A tryptophan on a helix of the target, a RelE/ParE family toxin from Asticcacaulis, marked the binding site, along with a pair of valines and an arginine-bearing loop. An 83-residue minibinder met this surface mainly with its first and third helices.

Target sequence: MKKLVFSNAALSDMDGIWDYSAETWSSKQADIYVNTLRSACRNLLSRRRIGQSANEIKPGHFRLFVVSHTIFYRFDVENNLIIERILHQSMDVSSRL

Starting binder: MSVEEMPERAFDLIMEIQKLIDNNGGLEYLSEEDKAEVIEQIEPKLAEIDEIFASVPPEDEHKFDPLKEMARKKREYIAFVQQ

A model of the two together, with the target as the first chain:
């Protein structure tokens, strides 16, 4: 069975997103936002959602924009979904991916 | 609705819009009929968000910059899928 795997960097990205959202709105809204990102990742794993190629940034990678963040991902040789980064739309992606 | 409640309500509406998009697997590949049906559900939510933004006192407008950007991106996505 295919697995959803978050890299250490992506886990750190989600922690930062939660912290920012809780500070900006509330812990309730932070949970809703992070759960929306996690649900998008599950939809990518199940293929209910299909992102765009990000080959021009890093070969073999894909991206999906969700609200204010772009999920950068790939599939490994066993077809597990690997979430590499979850970056705010304003960030310089080439230096961080 | 108080000024303190406005950011939370606008945020919740934005997230409801995202949920409508995600529940349909994105709008890009829907038939024109199904796409129009989902957009009809989104439009009242965008209208309420606009009403919230219009009612914010000038001294509080900067508090809504992240939410305004989120709403702008939703409008861009909708325009993109309707091309």
């Amino acid at each position: 069975m295919k697995k959803l795997v978050f890299s250490n960097a992506a886990l750190s990205d989600m922690d930062g997103i939660w912290d920012y959202s809780a500070e900006t709105w509330s812990s309730k809204q932070a949970d809703i936002y992070v759960n929306t990102l996690r649900s998008a990742c599950r939809n990518l794993l199940s293929r209910r959602r299909i992102g765009q190629s990000a080959n021009e940034i890093k070969p073999g990678h894909f991206r999906l924009f969700v609200v204010s963040h772009t999920i950068f991902y790939r599939f490994d040789v066993e077809n597990n979904l690997i979430i590499e980064r979850i970056l705010h739309q304003s960030m310089d992606v080439s230096s961080r991916l | 609705m108080s000024v303190e409640e406005m950011p939370e309500r606008a945020f919740d509406l934005i997230m409801e819009i995202q949920k409508l998009i995600d529940n349909n697997g994105g709008l890009e590949y829907l038939s024109e009929e199904d796409k129009a049906e989902v957009i009809e559900q989104i439009e009242p939510k965008l209208a309420e968000i606009d009403e919230i933004f219009a009612s914010v006192p000038p001294e509080d407008e900067h508090k809504f910059d992240p939410l305004k950007e989120m709403a702008r991106k939703k409008r861009e996505y909708i325009a993109f899928v309707q091309q």

All structures and outcomes here were computed, and none was confirmed by experiment. Each mutant was made from the parent, the best binder up to that point.

Binder Asp12, hydrogen-bonded to target Gln29, was changed to Asn, and Leu67, resting on target Trp25, to Phe. With these mutations, the predicted complex seemed far more loosely bound. Phe67 still met Trp25, but binder Asn12 and Glu8 both let go of Gln29. That loss may have mattered, though neither mutation was tested alone.

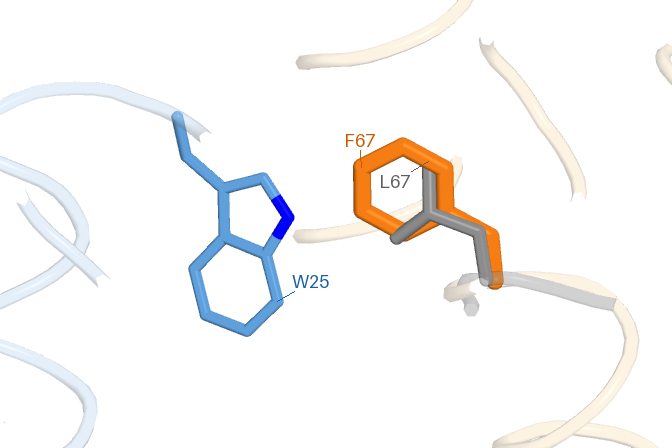
Leu67 to Phe beside target Trp25, with the old side chain gray, the new one orange and target residues blue. Throughout, dashed lines are the polar contacts of just the one model drawn; the text follows the consensus of the predictions, so the two can differ.

Gln18, lying against target Val66 and Val67, became Glu, and Gly25, whose backbone bonded to target Arg49, became Lys. Predicted affinity afterward was about unchanged. Glu18 kept both valines and bonded to the Val67 backbone, while Lys25 leaned on target Arg48. Contacts gained and lost elsewhere perhaps cancelled out.

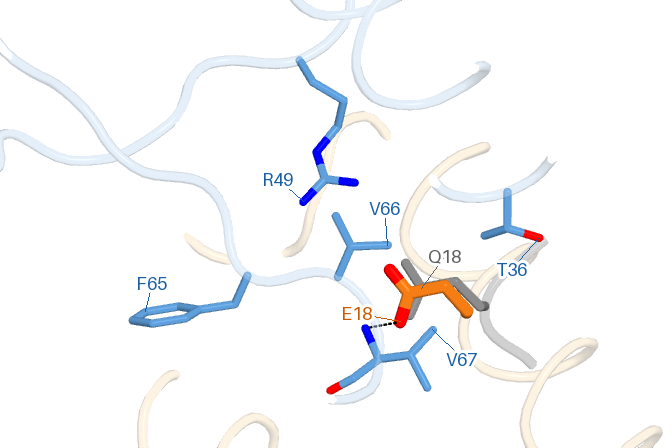
Gln18 to Glu among target Thr36, Arg49, Phe65, Val66 and Val67.

Pro7 to Phe and Leu67 to Ile replaced residues that respectively grazed and packed against target Trp25. The computed effect on binding was unfavorable. Phe7 reached target Trp25 and Gln29, but Ile67 made no lasting contact, and binder Glu8 and Asp12 lost Gln29. The losses probably outweighed the new ring.

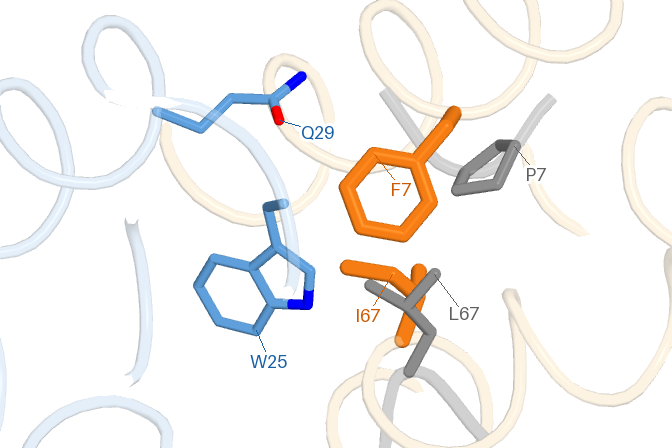
Pro7 to Phe and Leu67 to Ile near target Trp25 and Gln29.

Phe11, nestled among target Trp25, Gln29, Ile32 and Tyr33, became Gln, and Glu69, bonded to target Gln89, became Tyr. Modelled binding worsened greatly. The binder could not be placed reliably, so its contacts were unknown. A polar amide plausibly made a poor substitute for a ring in that largely hydrophobic patch.

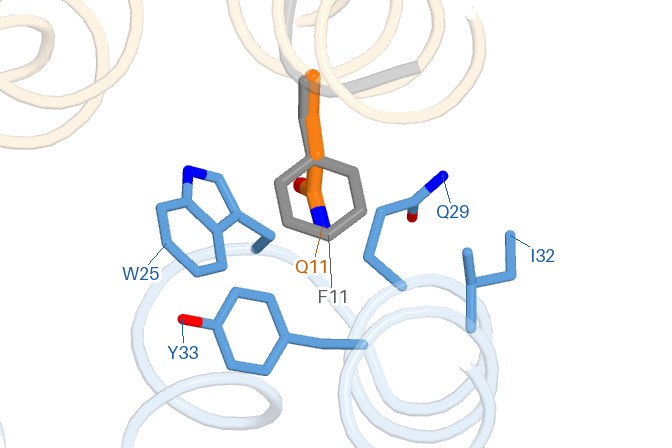
Phe11 to Gln, overlaid on the parent's pose, with target Trp25, Gln29, Ile32 and Tyr33.

Phe11 to Ser altered the same patch, alongside Ile21 to Tyr at a position that brushed target Arg49. The predicted complex seemed much more loosely bound. Again no dependable arrangement emerged, possibly because little serine left the ring's space empty.

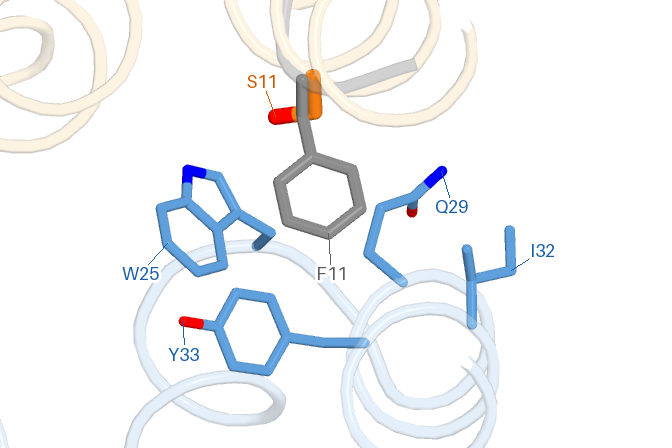
Phe11 to Ser, overlaid on the parent's pose, with target Trp25, Gln29, Ile32 and Tyr33.

Asn23, whose backbone bonded to target Arg48, became Trp, and Glu28, salt-bridged to target Arg49, became Asp. Expected affinity was reduced. Trp23 kept the backbone bond, but Asp28 only skimmed target Gln52. One carbon shorter than glutamate, it probably could not reach the arginine.

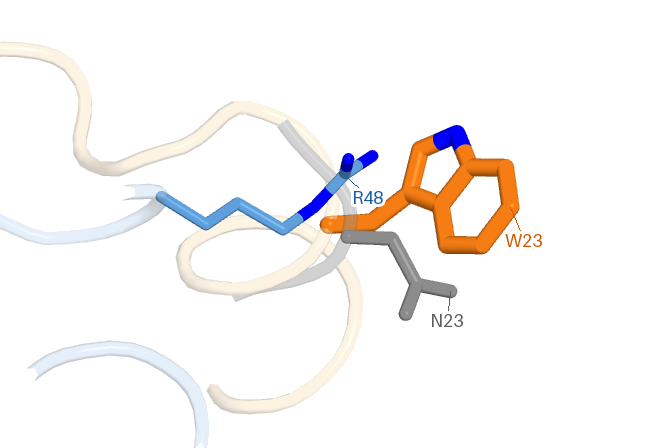
Asn23 to Trp beside target Arg48.

Glu28 to Arg reversed the charge facing target Arg49, and Pro66 to Ser changed a residue at the fringe of target Tyr20 and Trp25. The computed effect was strongly unfavorable. Ser66 stayed marginal, and Arg28 held no stable contact. Replacing a salt bridge with like charges was the likely cost.

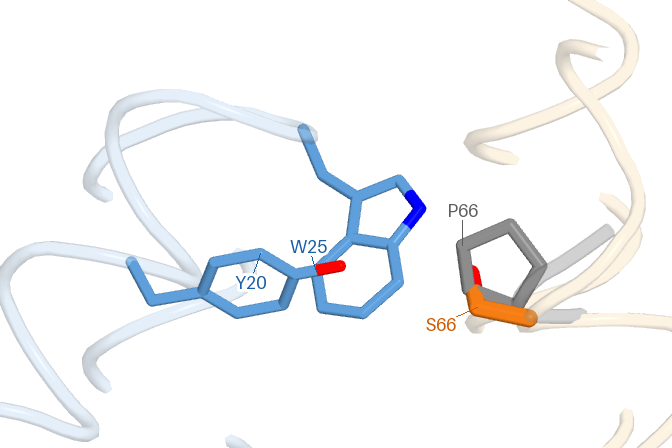
Pro66 to Ser near target Tyr20 and Trp25.

Glu69, the partner of target Gln89, became Asn, and Lys74, just within reach of target Val67, became Leu. Predicted binding held steady. Asn69 only grazed target Ser68 and His88, and Leu74 stayed clear, suggesting that neither original contact was essential.

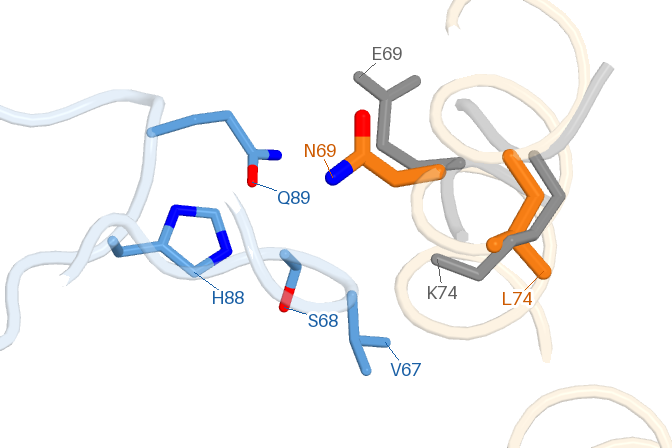
Glu69 to Asn and Lys74 to Leu with target Val67, Ser68, His88 and Gln89.

Asp22, also salt-bridged to target Arg49, became Glu, and Met70, spanning target Trp25 and Val67, became Tyr. The modelled complex seemed far more loosely bound. Glu22 preserved the bridge, whereas Tyr70 sat on target Val67 and Ser68 and missed Trp25. A rigid ring may have fitted worse than flexible methionine, though the longer acid could have contributed.

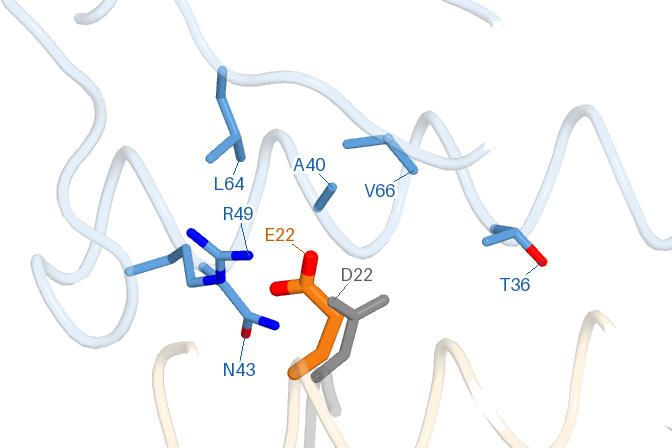
Asp22 to Glu with target residues including Asn43, Arg49 and Val66.

Pro7, grazing target Trp25, became Met, and Pro66, grazing target Tyr20 and Trp25, became Asp. Predicted affinity improved, and this mutant became the parent. Met7 settled on Trp25 and Asp66 hydrogen-bonded to Tyr20, although binder Asn23 lost target Arg48 and binder Lys73 lost target Gln89. Firmer contacts around the two aromatic rings probably helped, with the credit undivided between the mutations.

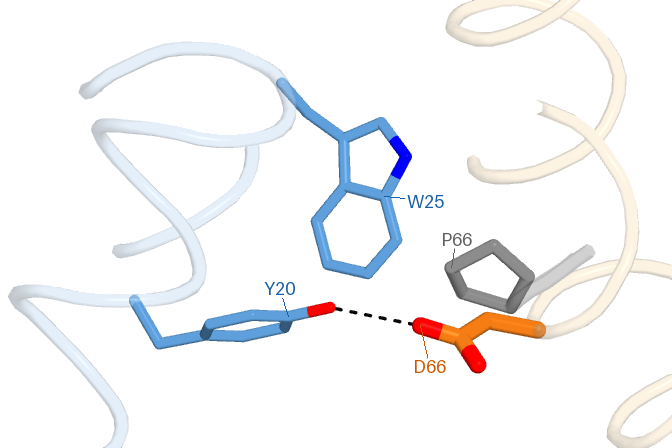
Pro66 to Asp beside target Tyr20 and Trp25.

Pro57, in a loop with no lasting target contact, became Asp, and Lys73, lying on target Phe65, became Phe. The computed effect was neutral, so the parent stayed. Asp57 remained unengaged, while Phe73 covered target Phe65, Ser68 and Gln89. The contacts did not explain why broader packing brought no gain.

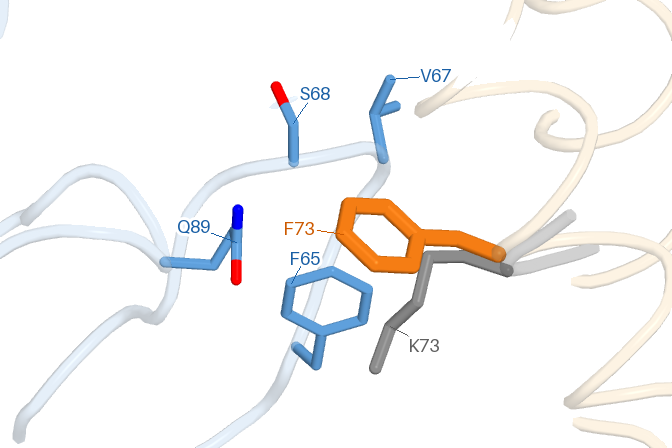
Lys73 to Phe with target Phe65, Val67, Ser68 and Gln89.

Phe11, now against target Trp25, Gln29 and Tyr33, became Tyr, and Ile14, brushing target Val67, became Thr. Modelled binding worsened sharply. Tyr11 bonded to the Gln29 backbone but left Tyr33, binder Met70 lost Trp25, and Thr14 stayed marginal. Either new hydroxyl might have unsettled the hydrophobic packing.

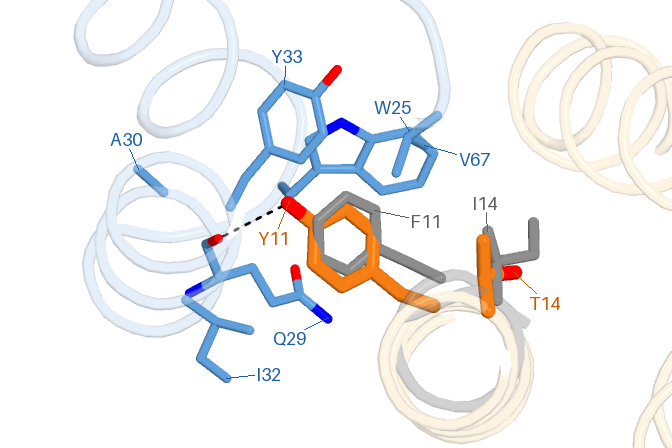
Phe11 to Tyr and Ile14 to Thr with target residues including Trp25, Gln29, Tyr33 and Val67.

Gly26, scarcely touching target Arg49, became Tyr, and Glu28, bridged to that arginine, became Asp. The predicted complex seemed much more loosely bound. Tyr26 lay against Arg49, but the bridge vanished and binder Gln18 lost target Val66. Aspartate again appeared too short.

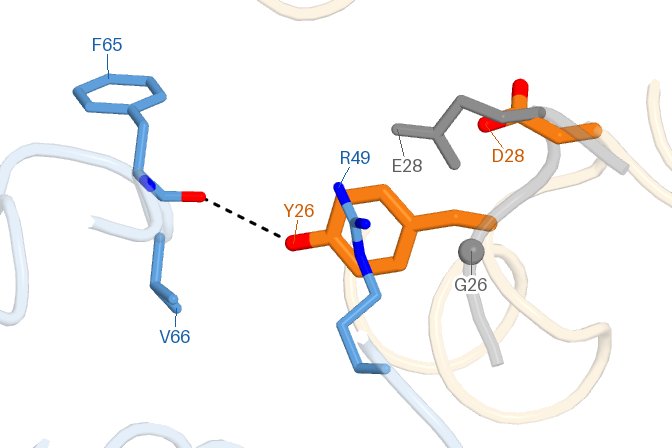
Gly26 to Tyr and Glu28 to Asp near target Arg49, Phe65 and Val66.

Gln18, on target Val66 and Val67, became Val, and Met70, on target Trp25 and Val67, became Ser. Expected affinity fell steeply. No trustworthy placement was found. Shortening both side chains may have stripped too much cover from the target's valines.

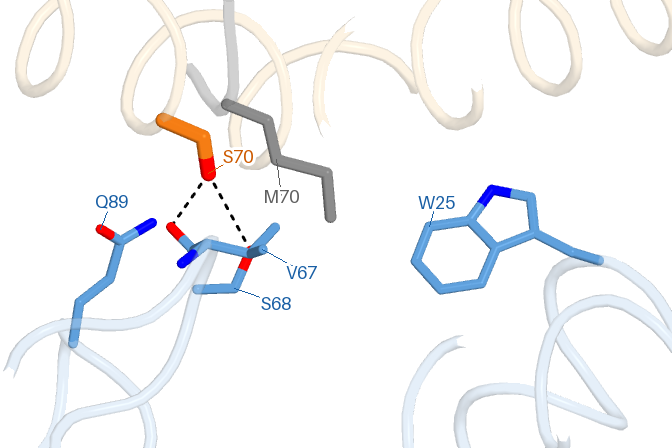
Met70 to Ser with target Trp25, Val67, Ser68 and Gln89.

Leu67, against target Trp25, became Phe, and Lys73, against target Phe65, became Asn. The computed effect was favorable, making this mutant the parent. Phe67 stayed on Trp25. Asn73 kept Phe65 and hydrogen-bonded to target Gln89 and the target Val67 backbone, while binder Glu8 gained a salt bridge to target Lys28. The short amide seemed well matched to these polar groups. Phe67 had earlier fared badly alongside Asn12, so its own contribution was uncertain. Binder Asp12 lost target Gln29 here too, which argued against that bond alone explaining the earlier drop.

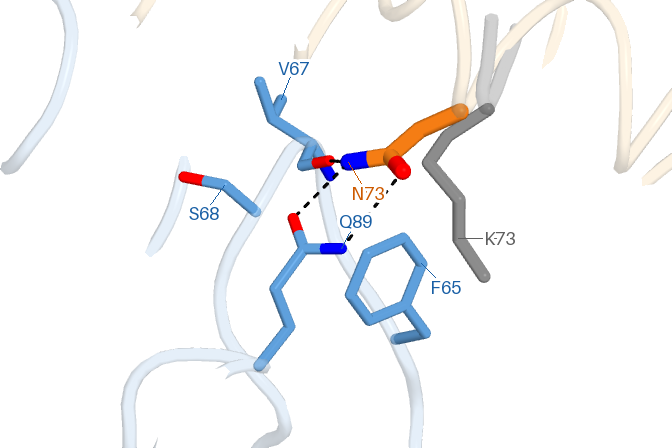
Lys73 to Asn with target Phe65, Val67, Ser68 and Gln89.

Phe11, among target Trp25, Gln29, Ile32 and Tyr33, became Lys, and Asn73, touching target Phe65, Val67 and Gln89, reverted to Lys. Predicted binding worsened greatly, and the binder's position was uncertain. A charge in the hydrophobic patch was probably costly, as was giving up the amide's bonds.

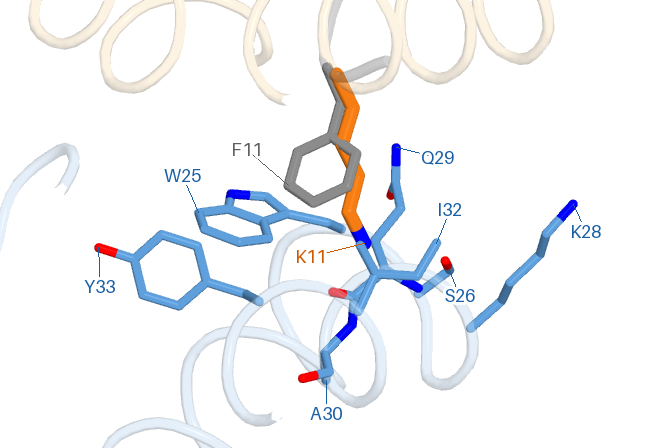
Phe11 to Lys, overlaid on the parent's pose, with target residues including Trp25, Gln29, Ile32 and Tyr33.

The best design carried Pro7 to Met, Pro66 to Asp, Leu67 to Phe and Lys73 to Asn. It was predicted to bind far better than the starting binder, through a confidently modelled interface.

Final binder: MSVEEMMERAFDLIMEIQKLIDNNGGLEYLSEEDKAEVIEQIEPKLAEIDEIFASVPPEDEHKFDDFKEMARNKREYIAFVQQ

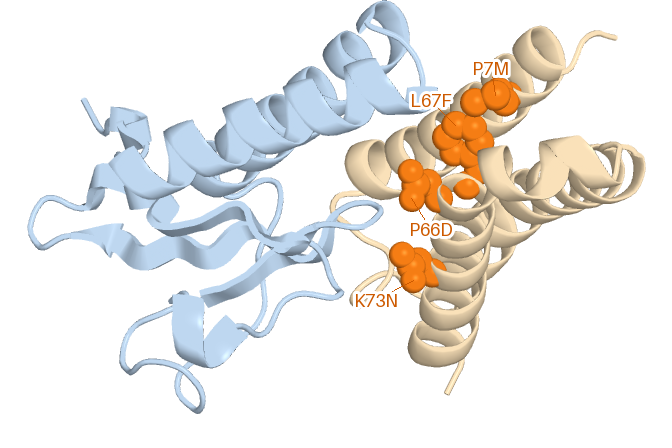
The whole final complex, with the target pale blue, the binder pale orange and side chains that differ from the start as orange spheres.

The predictions favored a hydrophobic center: binder Phe11 against target Trp25, Ile32 and Tyr33, binder Met70 between target Trp25 and Val67, and binder Leu or Phe at 67 on the tryptophan. Binder Met15, never varied, and Gln18 extended the packing to the target's valines. Around that center, they favored polar groups with suitable reach: binder Asp22 and Glu28 for target Arg49, binder Asp66 for target Tyr20, and binder Asn73 for target Gln89 and the Val67 backbone.

Mutations always came in pairs, so blame remained an inference. Still, the predictions disfavored polar or charged replacements for binder Phe11, even tyrosine, as well as serine or tyrosine at 70 and a shorter acid or a positive charge at 28.